User: The target is a DUF5615 domain-containing protein from Chloroflexota.

Target sequence: MSLRLYLDDCAFSHVLRRLLREAGHDVETPADVVPPLTGKTDLAHWLHAKAVGRVILTRNPKDFEALHTQDPVHSGVLAIDLDNDPTRDMHHRDVVRAIANLEATGVTIAGGFWSLNSYRW

Starting binder: MRALRRLAELRRRYRGTLREVLDLFERFARANARGELPDSVFEAYFQLVRAEAERIIRSPRASPEERREARRVYEEAREIYEAHRREVRRAAR

The two are predicted to dock like this:
Amino acid sequence: MSLRLYLDDCAFSHVLRRLLREAGHDVETPADVVPPLTGKTDLAHWLHAKAVGRVILTRNPKDFEALHTQDPVHSGVLAIDLDNDPTRDMHHRDVVRAIANLEATGVTIAGGFWSLNSYRW
Amino acid sequence: MRALRRLAELRRRYRGTLREVLDLFERFARANARGELPDSVFEAYFQLVRAEAERIIRSPRASPEERREARRVYEEAREIYEAHRREVRRAAR
């Protein structure tokens, strides 16, 4: 399946973007927005993603979890958490696989806050 | 353009999420005026202003003053949105 993704500034990587697009996802970054949203606040990224119907992918889950708790009306949030053991951190291919695993569960992603770390299969 | 000036002035009077939504609305209004943003995408940002105002009005934690503020923001933003569309339409001829 494919998602319409919005990568926040902290999640952005040229390699990750490429791998997500190769997996069939429609990926937008802050630099792709006209005018660009590069360097804007987490709230700005949240509001943009809500307005255009994109699922947020973030490495900075605390701020987005708080926003989700206040307002669950959105297209979904996919969070990448750092592990206490850095050898267990998700690499780019792990992120792509976790998204595919989450999709395979058949859950409705919209309105949810999803830890991709739980979908490392 | 007159609507864009009104929007910049409106934005400065508010704080918090209302200010951030108005900042985005202004940013994308300018892009729309330059022909860089389709009307449908720009309309989504006006609807975001409406949605944020409605969230505050319905919030059990909002004070009466905050609710009045949110209503005022929506009413002014709607007038600005409609004026902006008229100004852009006239300029395009």
């Amino acid at each position: 399946m494919s998602l319409r993704l919005y990568l926040d500034d902290c999640a952005f990587s040229h390699v990750l973007r490429r791998l997500l697009r190769e997996a069939g996802h429609d990926v937008e970054t802050p630099a792709d927005v006209v005018p660009p949203l590069t360097g804007k606040t987490d709230l700005a990224h949240w509001l943009h993603a809500k307005a255009v119907g994109r699922v947020i992918l973030t490495r900075n889950p605390k701020d987005f979890e708080a926003l989700h708790t206040q307002d669950p009306v959105h297209s979904g949030v996919l969070a990448i958490d750092l592990d206490n053991d850095p050898t267990r951190d998700m690499h780019h291919r792990d992120v792509v696989r976790a998204i595919a695993n989450l999709e395979a569960t058949g859950v409705t992603i919209a309105g949810g806050f999803w830890s991709l770390n739980s979908y490392r299969w | 353009m007159r609507a864009l000036r009104r929007l910049a002035e409106l934005r400065r009077r508010y704080r918090g999420t209302l200010r951030e939504v108005l900042d985005l609305f202004e940013r994308f209004a300018r892009a729309n005026a330059r022909g860089e943003l389709p009307d449908s995408v720009f309309e989504a940002y006006f609807q975001l202003v409406r949605a944020e105002a409605e969230r505050i009005i319905r919030s059990p934690r909002a004070s009466p003053e905050e609710r009045r503020e949110a209503r005022r923001v929506y009413e002014e933003a709607r007038e600005i949105y409609e004026a902006h569309r008229r100004e852009v339409r006239r300029a395009a001829r």

Model: Every structure and outcome here is a computed prediction, untested by experiment.

User: What does F to R at binder position 28 do?

Model: Predicted binding is about unchanged, so the starting design remains the parent, the one that changes build on. F28, in helix 2, rests against the target's nonpolar V33, V34, P35 and L37. Arginine keeps only P35 but hydrogen-bonds to its backbone, which may offset the lost packing and the hydrogen bonds that binder E20 and R27 give up.

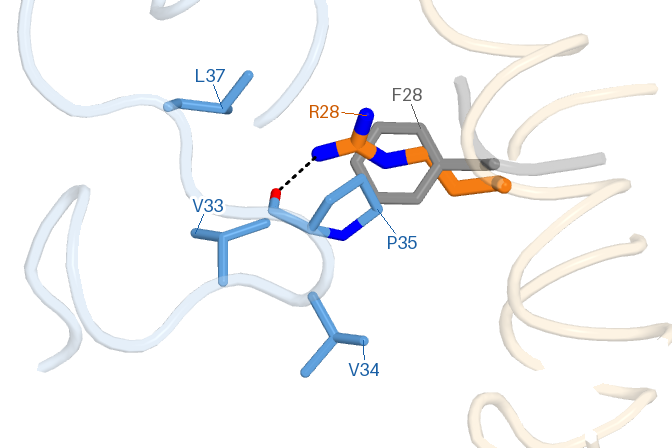
F to R at position 28, with the old side chain gray, the new one orange, and target V33, V34, P35 and L37 blue. The close-ups each come from a single predicted structure, whose polar contacts are dashed; some don't hold up in repeat predictions, and the text doesn't count them.

User: What about L to F at position 48 with H to Q at 84?

Model: This is a better predicted binder and becomes the parent. In helix 3, F48 keeps leucine's contacts with target L47 and A51 and also reaches K50. Position 84, in helix 4, has no lasting target contact either way. Neither change can be credited alone.

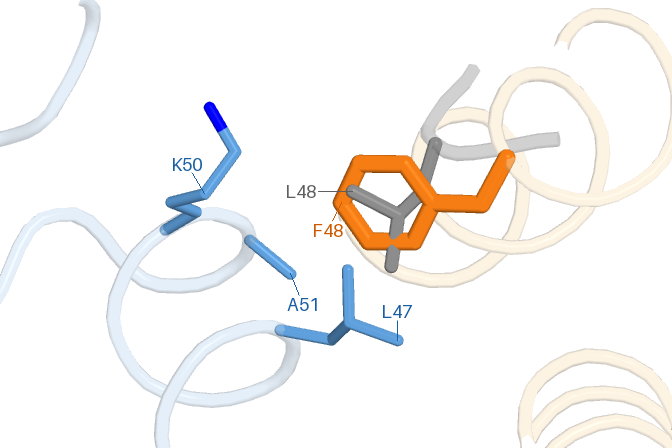
L to F at position 48, beside target L47, K50 and A51.

User: And L to T at position 37?

Model: It is expected to enhance affinity and is carried forward. The leucine in this binder loop has no steady partner, whereas threonine hydrogen-bonds to the backbone of target V34. Binder A31 also settles against target P35. A small polar side chain seems well placed to secure this target loop.

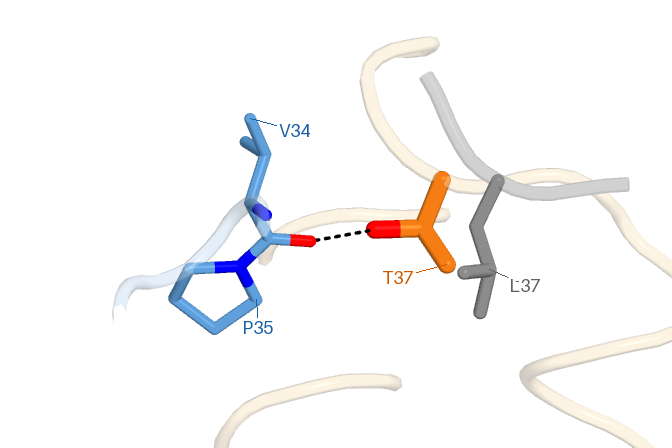
L to T at position 37, near target V34 and P35.

User: V to I at position 49 with V to E at 88?

Model: The pair is expected to hurt badly, and the parent stays. No reliable binding arrangement emerges. Neither valine, in helices 3 and 4, holds a target contact, so the interface offers no explanation.

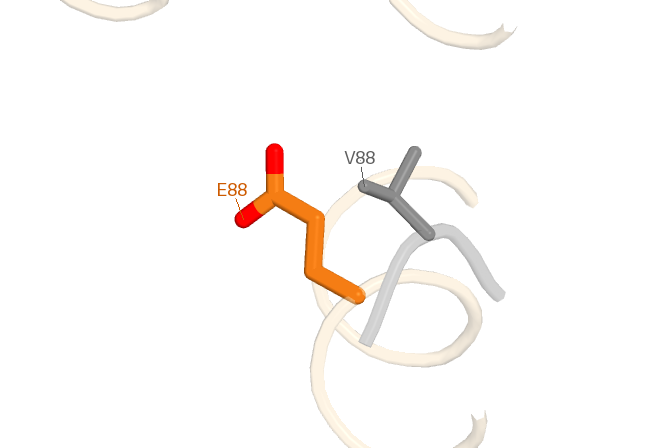
V to E at position 88, overlaid on the parent's pose, with no target residue close enough to draw.

User: How about F to Y at position 28 with A to L at 44?

Model: This is a far poorer predicted binder, with no trustworthy pose, and is dropped. In the parent, F28 lies against target V33, P35 and L37, and binder A44, in helix 3, against target A51. The added hydroxyl or the bulkier leucine could crowd these contacts, but their effects cannot be separated.

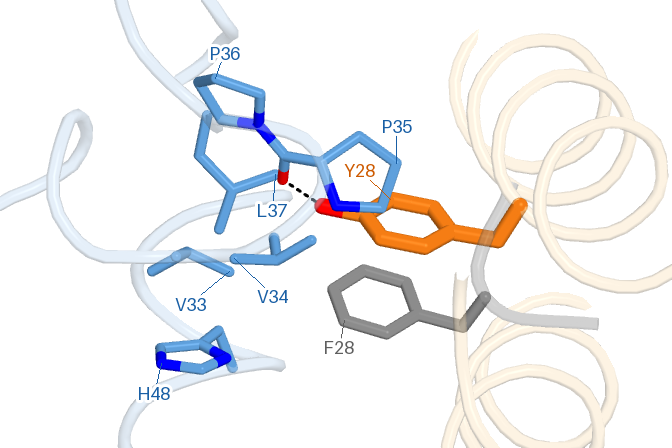
F to Y at position 28, with target V33, V34, P35, P36, L37 and H48.

User: T to P at position 17 with V to I at 49?

Model: These changes are expected to reduce affinity and are not kept. Binder T17 grazes target L43 and proline loses that touch, while position 49 stays out of contact. Binder Y45 gains a hydrogen bond to the backbone of target H48, apparently without making up the loss.

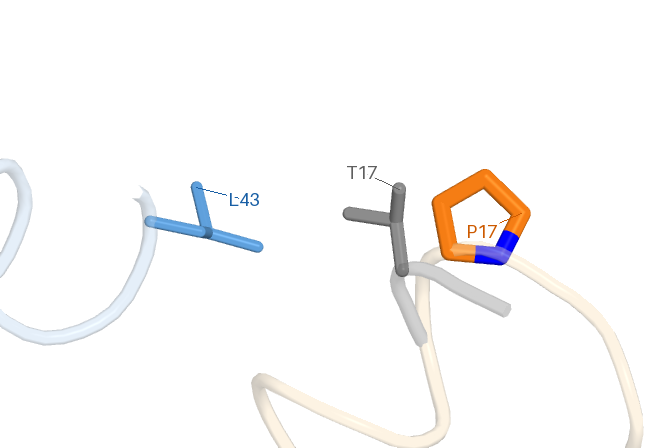
T to P at position 17, near target L43.

User: What does D to E at position 23 do?

Model: It is expected to make little difference, so the parent stands. D23, in helix 2, only brushes target K40, and the longer glutamate finds no stable partner. Despite the opposite charges, neither forms a lasting salt bridge.

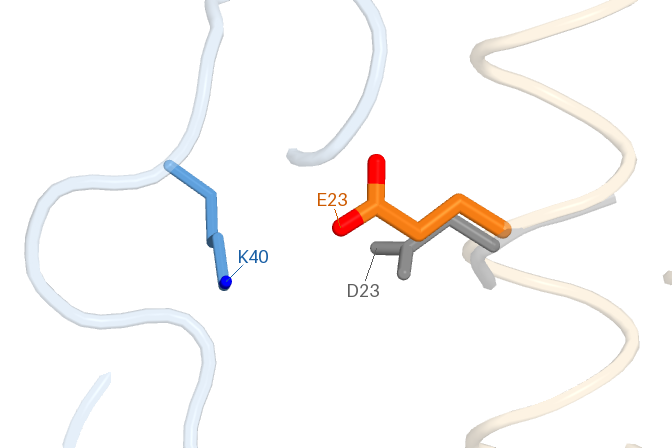
D to E at position 23, near target K40.

User: F to Y at position 46 with Q to R at 47?

Model: That gives a poorer predicted binder, which is set aside. Neither helix 3 position engages the target consistently, before or after, so the contacts leave the loss unexplained.

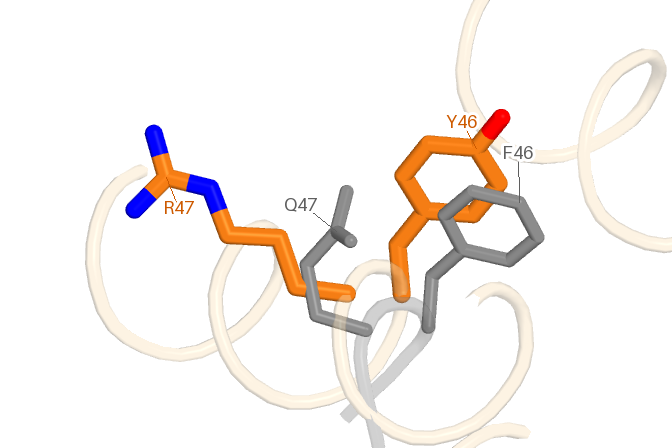
F to Y at position 46 and Q to R at 47, with no target residue within drawing range.

User: And T to P at position 17 by itself?

Model: It is expected to hurt greatly and is discarded. Again the light touch on target L43 disappears and binder Y45 bonds to the backbone of target H48. Proline lacks a backbone NH and may distort helix 2, which carries much of the interface. Why the loss is milder alongside I49 is unclear.

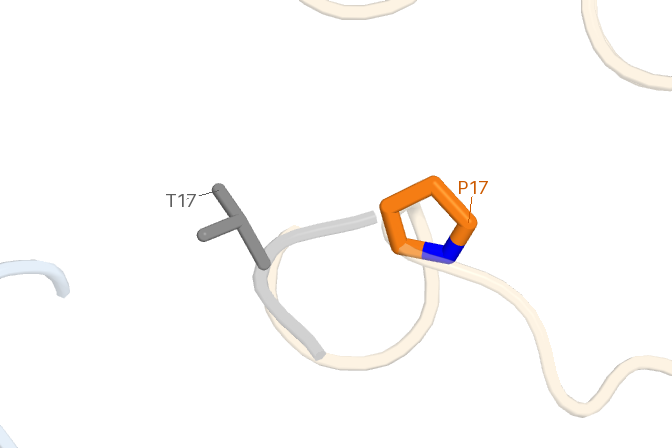
T to P at position 17, with the old binder laid onto the new pose and no target residue near enough to show.

User: Q to R at position 47 with V to I at 49?

Model: Affinity is expected to fall sharply, so the parent is retained. No dependable pose is found, although neither original residue has a steady target contact. An indirect effect on helix 3 is possible. Every design containing either change fares worse, but neither appears alone.

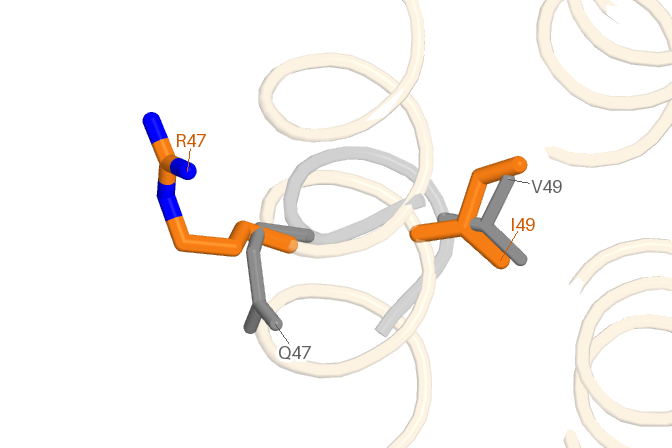
Q to R at position 47 and V to I at 49, overlaid on the parent's pose, with no target residue nearby to draw.

User: What about F back to L at position 48?

Model: The reversal is expected to help, and this design becomes the parent. Leucine keeps target L47 but gives up K50 and A51. Binder E20 loses its hydrogen bond to target T41 and now leans on target A44 and L47, while binder V21 also meets L47. The smaller side chain may let helix 2 sit closer. The earlier gain could therefore owe something to Q84, though the arrival of T37 complicates that comparison.

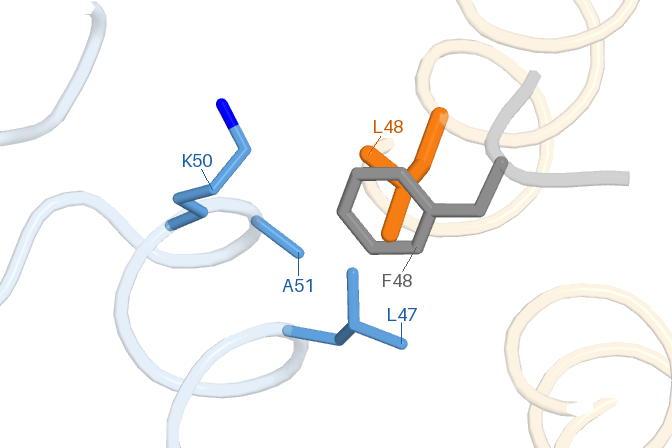
F to L at position 48, beside target L47, K50 and A51.

User: R to K at position 27 with F to L at 28?

Model: This is a much poorer predicted binder, lacking a credible pose, and is not adopted. Binder R27 rests on target P35 and hydrogen-bonds to the P36 backbone, beside the nonpolar patch that F28 covers. Lysine may not reproduce that bond, and leucine offers less surface than the ring. Either or both could be responsible.

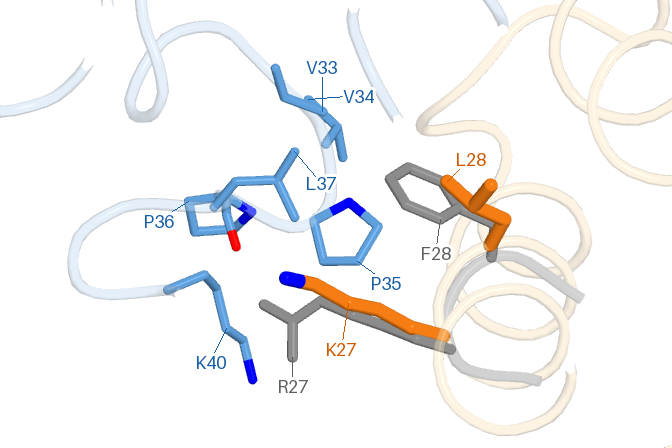
R to K at position 27 and F to L at 28, overlaid on the parent's pose, with target V33, V34, P35, P36, L37 and K40.

User: T to M at position 37?

Model: A large drop in affinity is expected, so threonine stays. Methionine has no hydroxyl to bond with the backbone of target V34, and merely skims that residue. Together with the earlier leucine, this suggests that the hydrogen bond matters more here than nonpolar bulk.

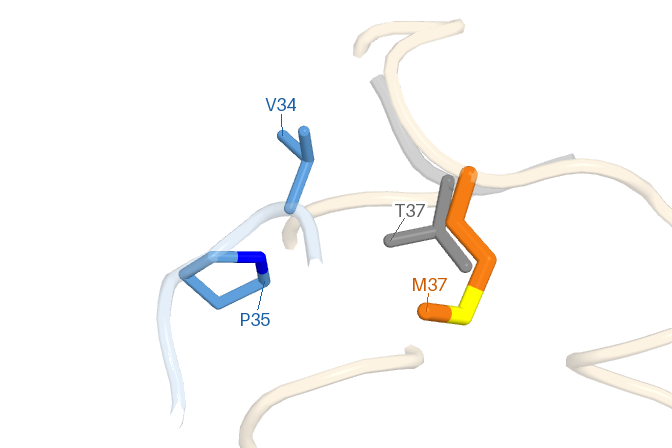
T to M at position 37, near target V34 and P35.

User: How does A to G at position 44 fare?

Model: It yields a better predicted binder, the new parent. Alanine's contact with target A51 fades to a graze, but binder V41 now meets target V52 and binder L48 reaches target K50. Glycine usually destabilizes helices, yet removing the methyl may let helix 3 approach more closely.

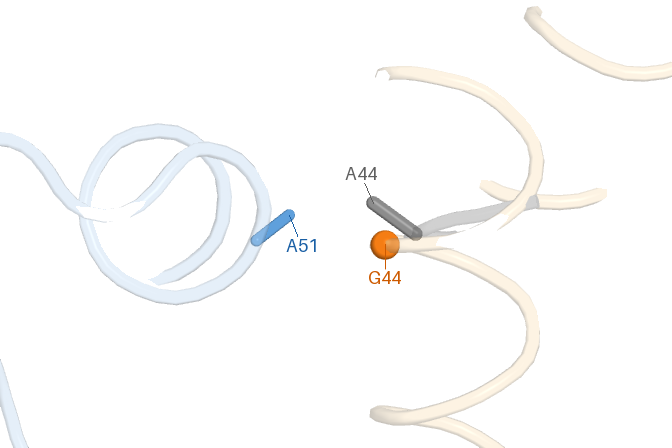
A to G at position 44, beside target A51.

User: F to I at position 28?

Model: It is expected to reduce affinity and is left behind. Isoleucine loses target V33 and L37 and only brushes V34 and P35. Though nonpolar, it is probably too short to cover the patch as the ring does.

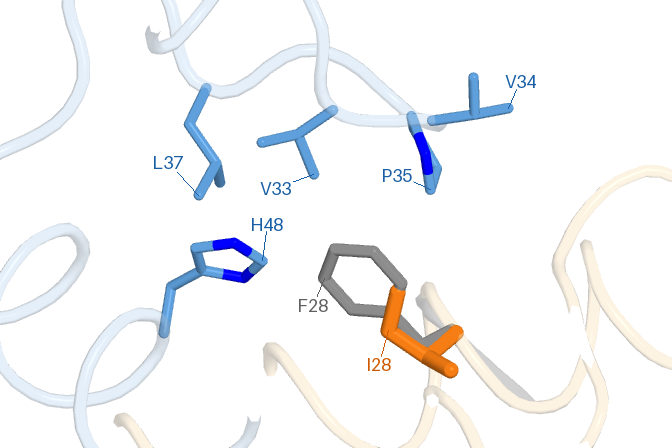
F to I at position 28, with target V33, V34, P35, L37 and H48.

User: And E to R at position 20?

Model: This is expected to hurt severely, and glutamate stays. Binder E20 lies along target L43 and L47, and with arginine no convincing complex forms. The extra bulk or reversed charge may fit poorly there, though without a pose the cause is uncertain.

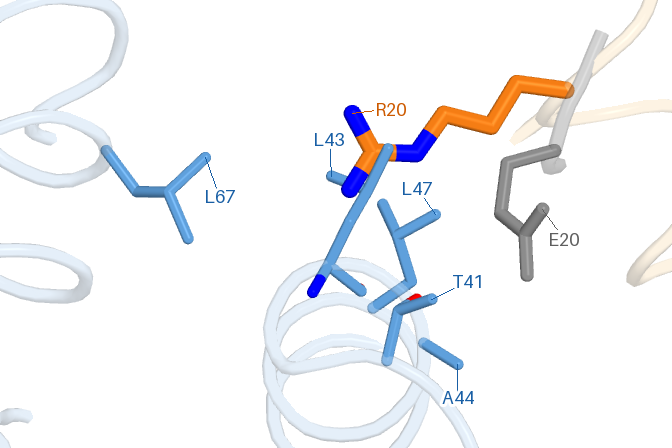
E to R at position 20, overlaid on the parent's pose, with target T41, L43, A44, L47 and L67.

User: F to E at position 28?

Model: The design is a far poorer predicted binder and goes no further. Glutamate retains only a faint touch on target V34, and binder T37 trades its hydrogen bond to that residue for simple contact. Unlike arginine, glutamate cannot donate a hydrogen bond to the target backbone, so its charge likely meets this nonpolar patch without compensation.

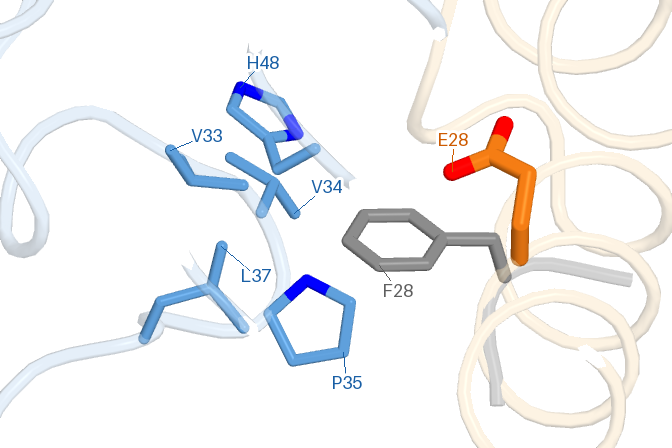
F to E at position 28, with target V33, V34, P35, L37 and H48.

User: R to W at position 27 with L to W at 48?

Model: Together they are expected to reduce affinity greatly, leaving the parent in place. No pose is well supported. Tryptophan could disrupt binder R27's bond to the target P36 backbone, or crowd target L47 and K50 where L48 sits, but the blame cannot be divided.

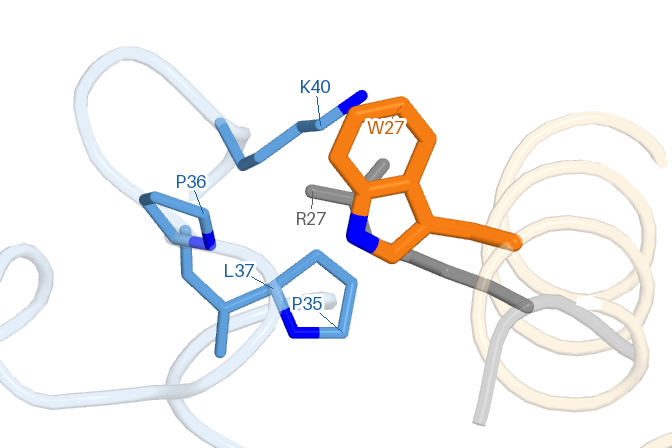
R to W at position 27, with target P35, P36, L37 and K40.

User: Which design is best overall?

Model: The one carrying L to T at position 37, A to G at 44 and H to Q at 84. It is a far better predicted binder than the start, with a confidently modelled interface.

Its sequence is: MRALRRLAELRRRYRGTLREVLDLFERFARANARGETPDSVFEGYFQLVRAEAERIIRSPRASPEERREARRVYEEAREIYEAQRREVRRAAR

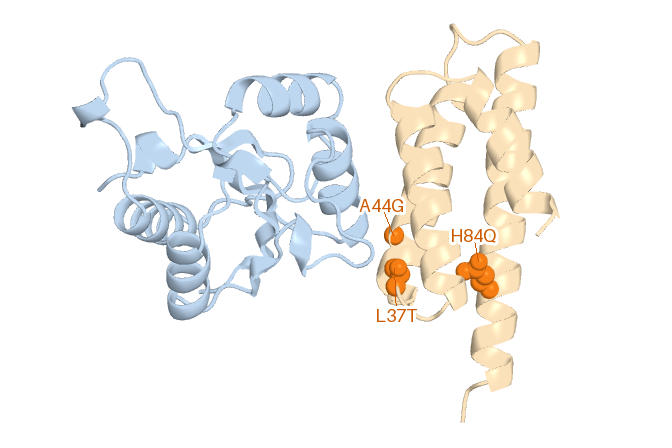
The final complex, with the target pale blue, the binder pale orange and side chains that differ from the start as orange spheres.

User: What does this target want from a binder?

Model: At the target loop from V33 to L37, the predictions favor broad nonpolar cover plus hydrogen bonds to the backbone. Binder F28 supplies the cover, helped by A31, while R27 and T37 supply the bonds. Arginine at 28 is tolerated in the starting design.

Along the target helix from L43 to V52, they favor close packing by binder E20, V21, L24 and V41, with Y45 hydrogen-bonding to target H48. Smaller side chains fare better at two positions: glycine over alanine at 44, and leucine over phenylalanine at 48.

They disfavor proline at 17, arginine at 20, isoleucine or glutamate at 28, and leucine or methionine at 37. Paired changes involving binder positions 46, 47, 49 and 88 are also expected to hurt, so lying outside the interface does not make a position safe to alter.